The target was a ubiquitin-like domain-containing protein from Cyanophyceae.

Target sequence, possibly one domain of the protein: METIKVTVRTVDGNFKKTTDVPGDMLIEDFQEQAQELANLSSVPCHLLLSLDKTTKILQGNDTFQGAGIQPGSLLTLTPNAEGGY

Starting minibinder sequence: QSLYERIKAEFQKLSDEQLREVARRALRGAQAAKGAGVSERTFRAILKMVLLILFVYLIVMEENERRKK

Co-folded model of the target and the binder:
Amino acid sequence: METIKVTVRTVDGNFKKTTDVPGDMLIEDFQEQAQELANLSSVPCHLLLSLDKTTKILQGNDTFQGAGIQPGSLLTLTPNAEGGY
Amino acid sequence: QSLYERIKAEFQKLSDEQLREVARRALRGAQAAKGAGVSERTFRAILKMVLLILFVYLIVMEENERRKK
């Protein structure tokens, strides 16, 4: 199965991990597990994709492949209270 | 003890080659389930387990590489 290597981090920098994600995996399913590992399961968050000049709010009902997430992408877990863009 | 911590403890006992094989088998299993046409809920559950395995695998591989220095 094809995987996409990404780095996921929290805004405060206390959690940062690189992992391979199956391309068919839903973003919401990945986010749930990443929040659990970051000890944020009770905190509503957004998952942001860093691009060269901007940031994209990922949609939970997309797959990693369907969202066009490229290998080496940086993903940020952002608490909703600090602004989902 | 969380499932993540239990899996990590087992993976820490493995060699680098064994860890790579576990990761390969997890991905092959997900591909086989997709080809078999399992339900969406079953496939999502399988991918969640595969992601957990891949998280732990890469964390343990990184820790092992630090110990070699």

All structures and outcomes described here were predicted by computation, and none was measured in an experiment.

## Mutant 1: position 30

The starting design served as the first template, and changing A to F at position 30 made predicted binding far weaker. A30, in binder helix 2, had only grazed target M1, and with phenylalanine there the binder could not be placed reliably on the target. The ring probably needed more room than this spot offered, so alanine stayed.

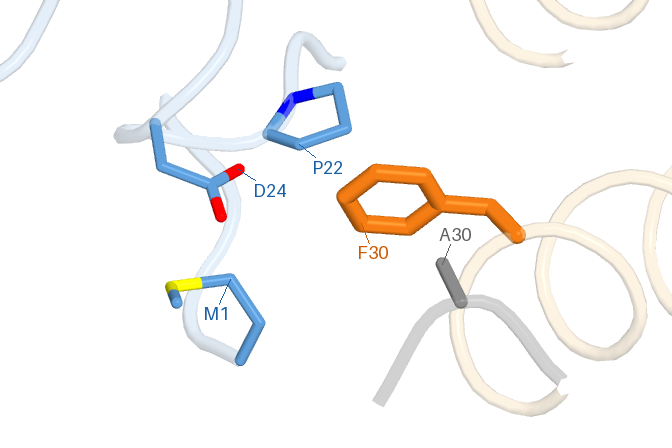
A to F at position 30, with the old side chain in gray, the new one in orange and target M1, P22 and D24 in blue. Dashes in these pictures mark polar contacts in a single prediction; the text follows the consensus of the predictions, so the two can differ.

## Mutant 2: position 54

Predicted binding was reduced by L to H at position 54, in binder helix 3. The leucine had rested against target D20, whereas histidine made only glancing contact with target T19 and D20. Binder L52 and F55 gained contacts with target Q33, but these apparently did not make up for the poorer fit of the flat, polar ring. The edit was dropped.

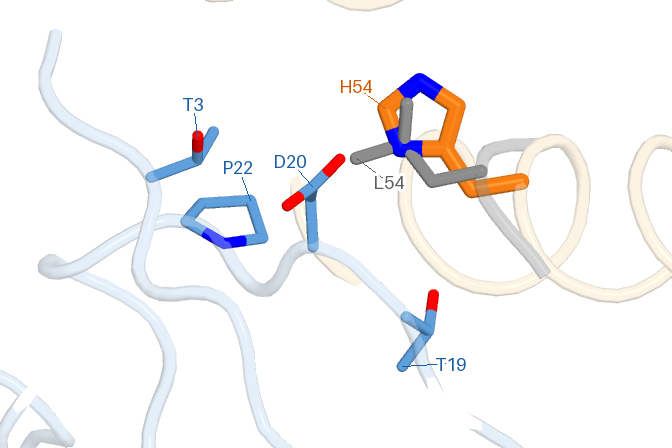
L to H at position 54, beside target T3, T19, D20 and P22.

## Mutant 3: position 51

With L to S at position 51, the mutant was far inferior by the score. L51 had reached from helix 3 to target M25, F30 and Q33, a largely nonpolar patch, and the serine version gave no dependable model of the complex. A side chain so small and polar may have left too little carbon to cover that patch. The template kept L51.

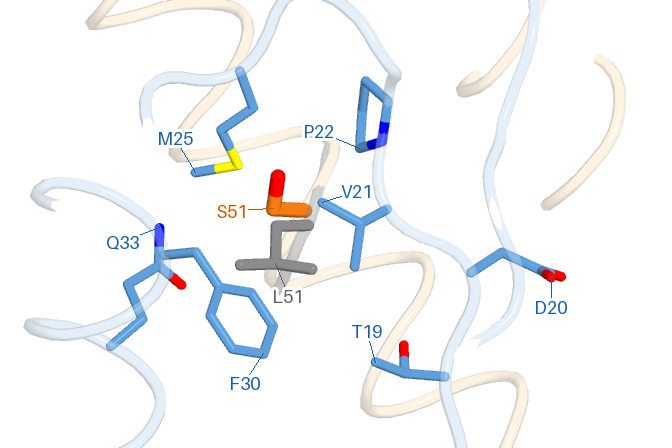
L to S at position 51, with the mutant laid onto the template's pose near target V21, M25, F30 and Q33.

## Mutant 4: position 57

Changing Y to F at position 57 left predicted binding essentially unchanged. Although this position lay in helix 3, neither ring made a consistent contact with the target, which suggested that the tyrosine hydroxyl mattered little to the interface. The edit was not kept.

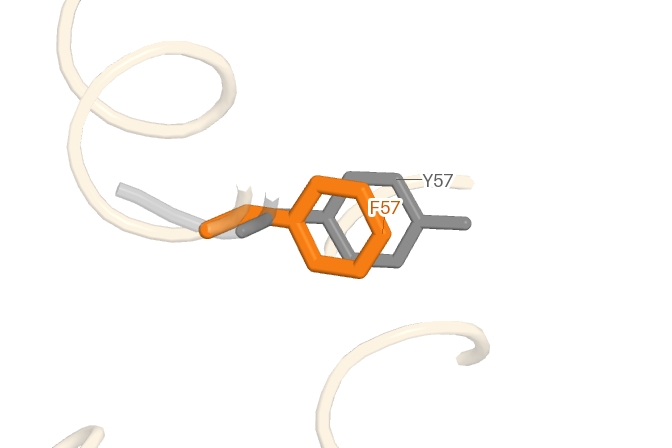
Y to F at position 57, with no target residue near enough to be drawn.

## Mutant 5: position 35

The edit of G to D at position 35, in helix 2, improved predicted binding. Neither residue touched the target consistently, so the contacts did not explain the gain. Replacing a flexible glycine may have steadied the helix, though this was only an inference. The mutant became the template.

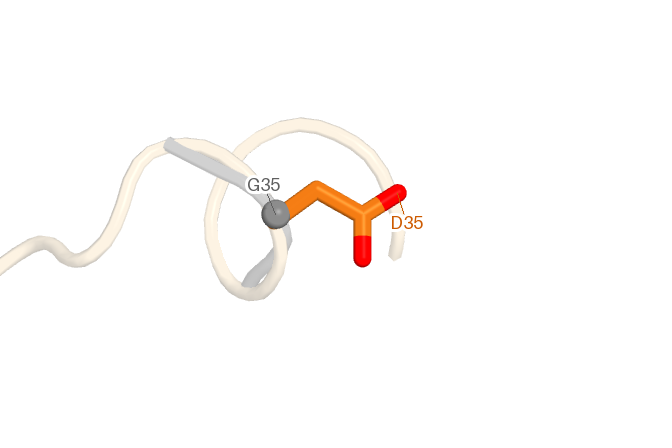
G to D at position 35, with no target residue within drawing range.

## Mutant 6: position 58

Predicted binding became much stronger with L to N at position 58, in helix 3. Leucine had simply leaned on target T19, while asparagine kept that contact and added a hydrogen bond to target D20. An amide of about the same size as leucine probably suited this polar stretch of target strand better than a hydrocarbon did. N58 joined D35 in the template.

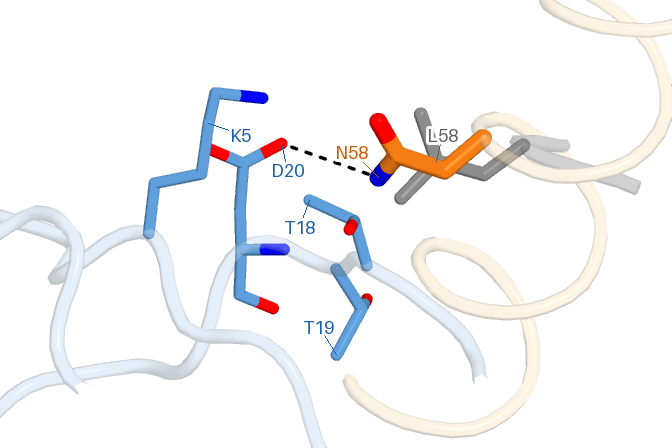
L to N at position 58, facing target K5, T18, T19 and D20.

## Mutant 7: positions 48 and 55

Two helix 3 edits, K to H at position 48 and F to Y at position 55, together reduced predicted binding sharply. K48 had formed salt bridges with target D29 and E32, touched M25 and made a backbone hydrogen bond with Q33. F55 had sat against target V8, T19, F30 and L37. In the mutant the binder shifted, and neither new residue held a lasting contact.

Histidine is shorter than lysine and mostly uncharged, and tyrosine would have brought a hydroxyl into a mainly hydrophobic site. Either could have caused the loss, and both were discarded.

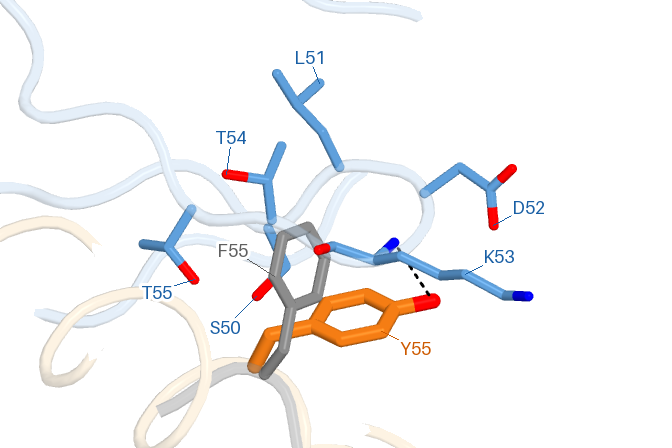
F to Y at position 55, with the old binder laid onto the new pose near target S50, L51, D52, K53, T54 and T55.

## Mutant 8: position 16

A mutant carrying D to P at position 16 was about level with the template by the score. Neither residue engaged the target. Proline often disrupts helices, but it was evidently tolerated at this point in helix 2, perhaps because it lay near the start. D16 was retained.

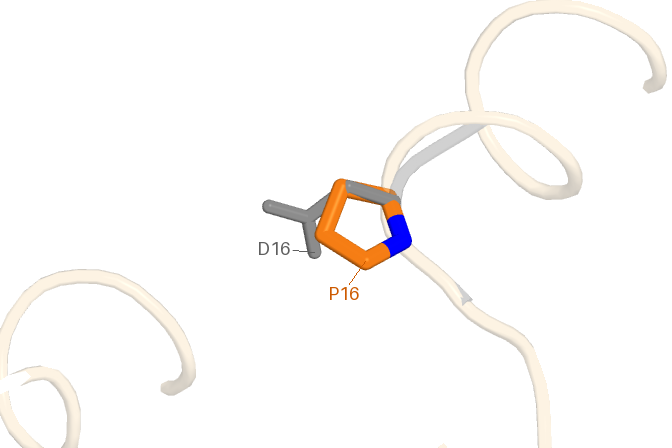
D to P at position 16, too far from the target for any of its residues to be drawn.

## Mutant 9: position 31

Predicted binding hardly moved with Q to D at position 31, in helix 2. Both side chains lay against target M1, and aspartate also formed a hydrogen bond to its backbone. A bond at the end of the target chain, where water is likely to compete, may have been worth little. The template kept Q31.

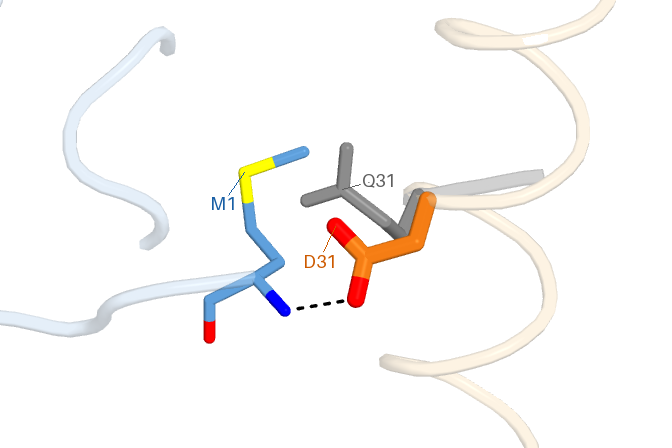
Q to D at position 31, next to target M1.

## Mutant 10: position 48

Exchanging K to R at position 48 made no clear difference to predicted binding. Arginine preserved the packing against target M25 and D29, the salt bridge to D29 and the backbone hydrogen bond with Q33, but not the salt bridge to E32. Either long, positive side chain seemed to suit this acidic face of the target helix, and lysine remained.

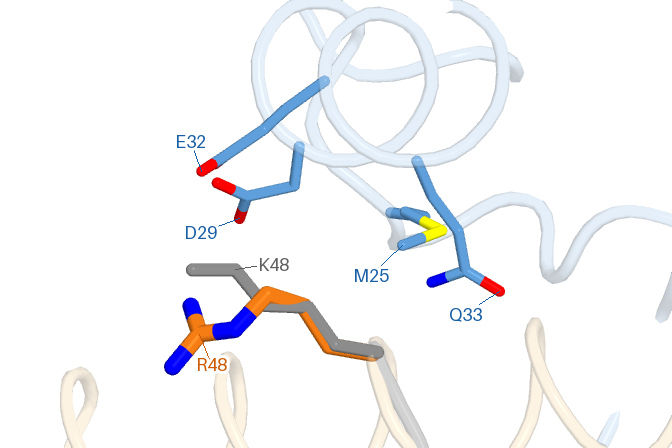
K to R at position 48, among target M25, D29, E32 and Q33.

## Mutant 11: position 55

After F to W at position 55, predicted binding was about the same. Tryptophan kept the contacts with target V8, T19, F30 and L37 and extended to F15, K17 and A34. Binder R44 gained packing against target D29 and binder L54 against target P22, while binder I59 lost target K17. The site appeared to have room for a larger aromatic ring without rewarding it, so F55 stayed.

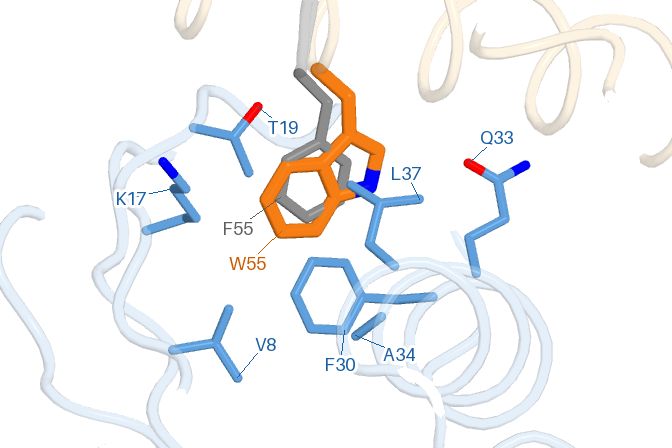
F to W at position 55, surrounded by target V8, K17, T19, F30, A34 and L37.

## Mutant 12: positions 52 and 59

Combining L to H at position 52 with I to L at position 59, both in helix 3, weakened predicted binding. H52 packed against target Q33 and hydrogen-bonded to it, where leucine had only brushed it. L59, however, nearly lost the contact that isoleucine had made with target K17. Binder K48 also came away from target M25, while binder L54 gained target P22.

The looser packing may have outweighed the new hydrogen bond, but the effects of the two edits could not be separated. Neither was carried forward.

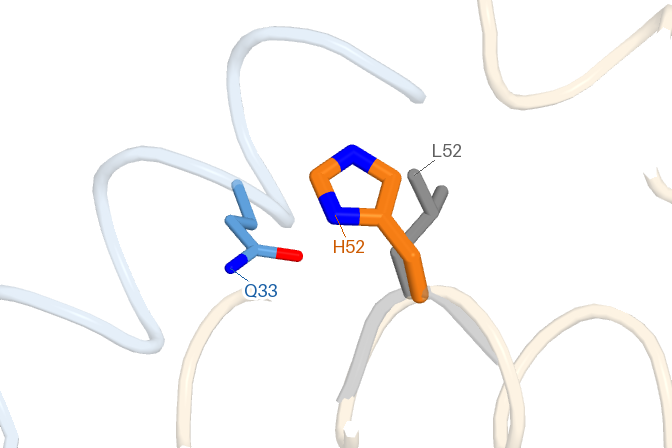
L to H at position 52, alongside target Q33.

## Mutant 13: positions 51 and 54

The pair of L to I at position 51 and L to S at position 54 left predicted binding roughly unchanged. Isoleucine met the same target residues as the template's leucine: V21, M25, F30 and Q33. S54 replaced packing against target D20 with hydrogen bonds to T19 and the D20 backbone.

Nearby, binder N58 moved its packing from target T19 to T18. Binder K48 lost target M25 and traded its hydrogen bond with Q33 for simple contact. Gains and losses may have cancelled, and the template was left as it was.

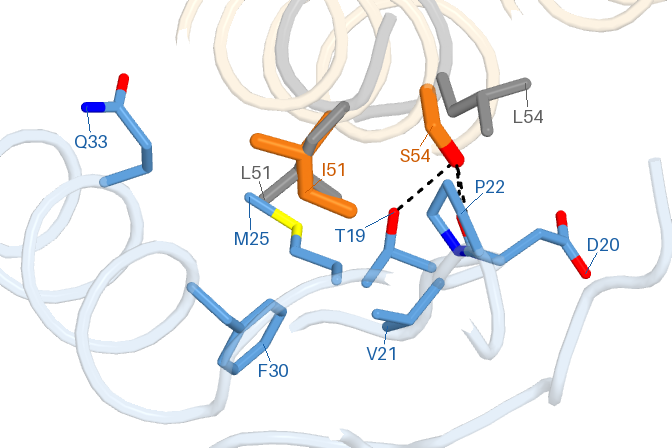
L to I at position 51 and L to S at position 54, opposite target T19, D20, V21, M25, F30 and Q33.

## Mutant 14: position 43

By the score, F to N at position 43 was neither superior nor inferior. The phenylalanine, in helix 3, had lain against target M1 and D24, whereas asparagine found no regular partner. Binder R44 gained packing against target D29, and binder K48 lost target M25. The ring's contact with these target loops thus seemed dispensable, although the edit was not adopted.

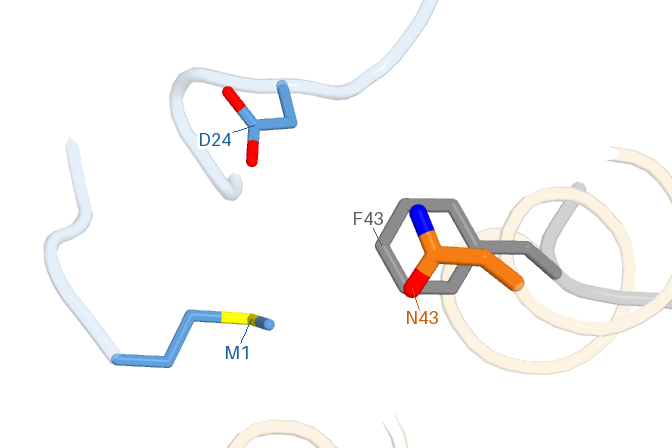
F to N at position 43, near target M1 and D24.

## Mutant 15: positions 16 and 43

Predicted binding held about steady when D to N at position 16 was combined with F to Y at position 43. Position 16 again made no steady contact. Y43 kept the ring against target M1 and D24 and added a hydrogen bond to D24, while binder N58 picked up target T18. Like the previous mutant, this suggested that little depended on position 43. Neither edit was kept.

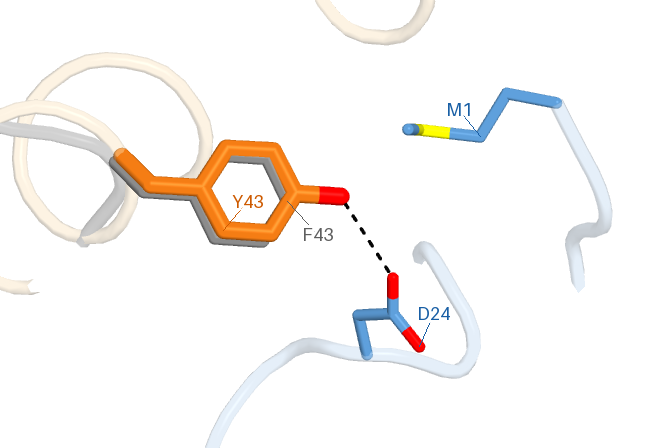
F to Y at position 43, beside target M1 and D24.

## Mutant 16: position 52

The edit of L to F at position 52 had no appreciable effect on predicted binding. A marginal contact with target Q33 became firmer packing with a backbone hydrogen bond, and binder N58 again reached target T18. Closer contact with Q33 seemed to offer little, since neither mutant that made it from this position surpassed the template. L52 remained.

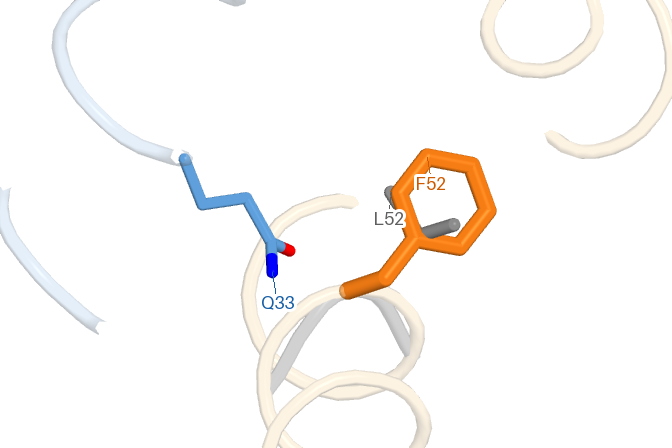
L to F at position 52, next to target Q33.

## Mutant 17: position 4

In helix 1, Y to K at position 4 gave predicted binding similar to the template's. Lysine lay against target L37 as tyrosine had, presumably using the hydrocarbon part of its side chain. Added contacts between binder K34 and target M1, and between binder N58 and target T18, brought no evident benefit. The template kept Y4.

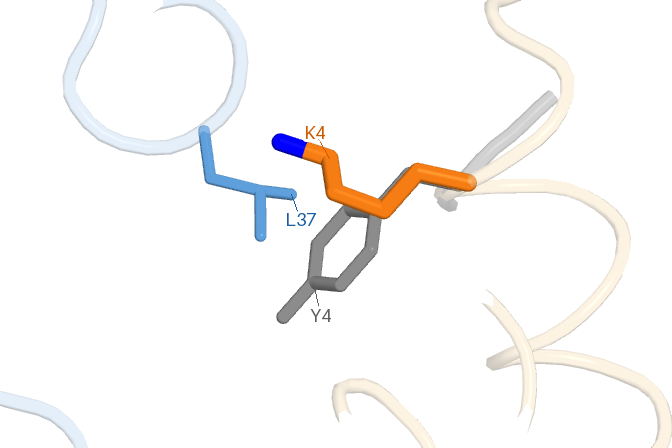
Y to K at position 4, alongside target L37.

## Mutant 18: positions 51 and 69

With L to T at position 51 and K to Q at position 69, predicted binding was improved. Threonine touched only target M25, giving up leucine's contacts with V21, F30 and Q33. Position 69, at the binder's C-terminus, had no regular target contact before or after. Binder F55 gained target F15, and binder K48 lost its salt bridge with target D29.

These contacts did not readily explain the gain, and neither edit was tried alone. Threonine is branched like isoleucine and has a methyl group that serine lacks, which may be why it was accommodated where serine was not. Both edits were kept.

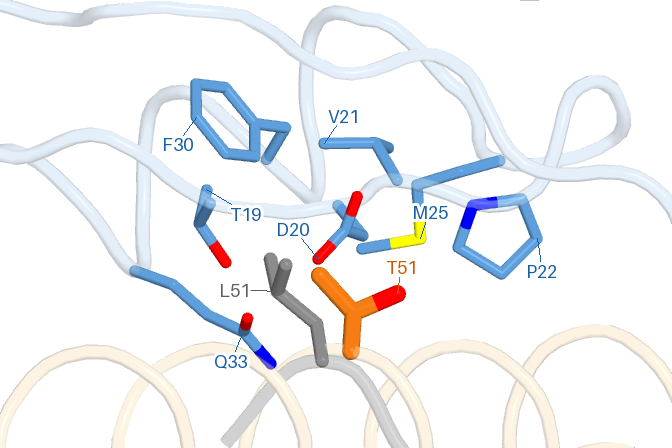
L to T at position 51, facing target V21, P22, M25, F30 and Q33.

## The final design and the target's preferences

Mutant 18 was the best design overall, far superior to the start by the score and with a confidently modelled interface. It carried G to D at position 35, L to T at position 51, L to N at position 58 and K to Q at position 69.

Final sequence: QSLYERIKAEFQKLSDEQLREVARRALRGAQAAKDAGVSERTFRAILKMVTLILFVYNIVMEENERRKQ

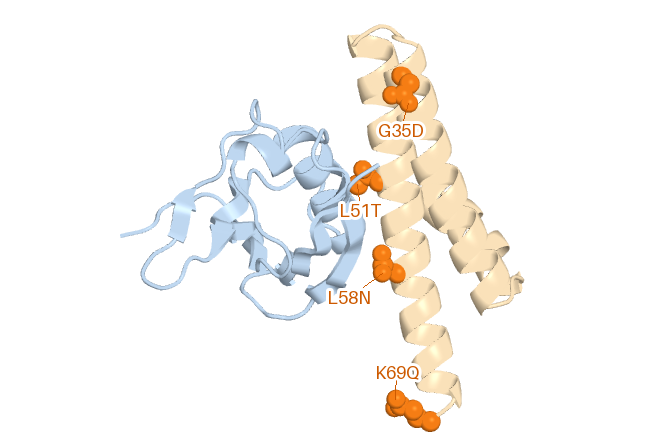
The whole final complex, with the target in pale blue, the binder in pale orange and the side chains that differ from the start as orange spheres.

The predictions favored an interface carried mainly by binder helix 3. At position 55, phenylalanine or tryptophan covered the hydrophobic site around target V8, F30 and L37, while binder L47 lay over target P22 and M25. Long, positive side chains at positions 44 and 48 faced the acidic patch at target E28 and D29, although R44, like L47, was never varied. The clearest gain from a single edit came from asparagine at position 58, which in the final design hydrogen-bonded to target T19 and D20.

Position 51 was best served by a branched side chain touching target M25, whether leucine, isoleucine or threonine. In helix 2, the predictions preferred the small alanine at position 30 and aspartate over glycine at position 35.

They argued against phenylalanine at position 30, serine at 51 and histidine at 54, and against pairing H48 with Y55 or H52 with L59. Extra hydrogen bonds from positions 31, 43 and 52 to target M1, D24 and Q33 came with no improvement in predicted binding.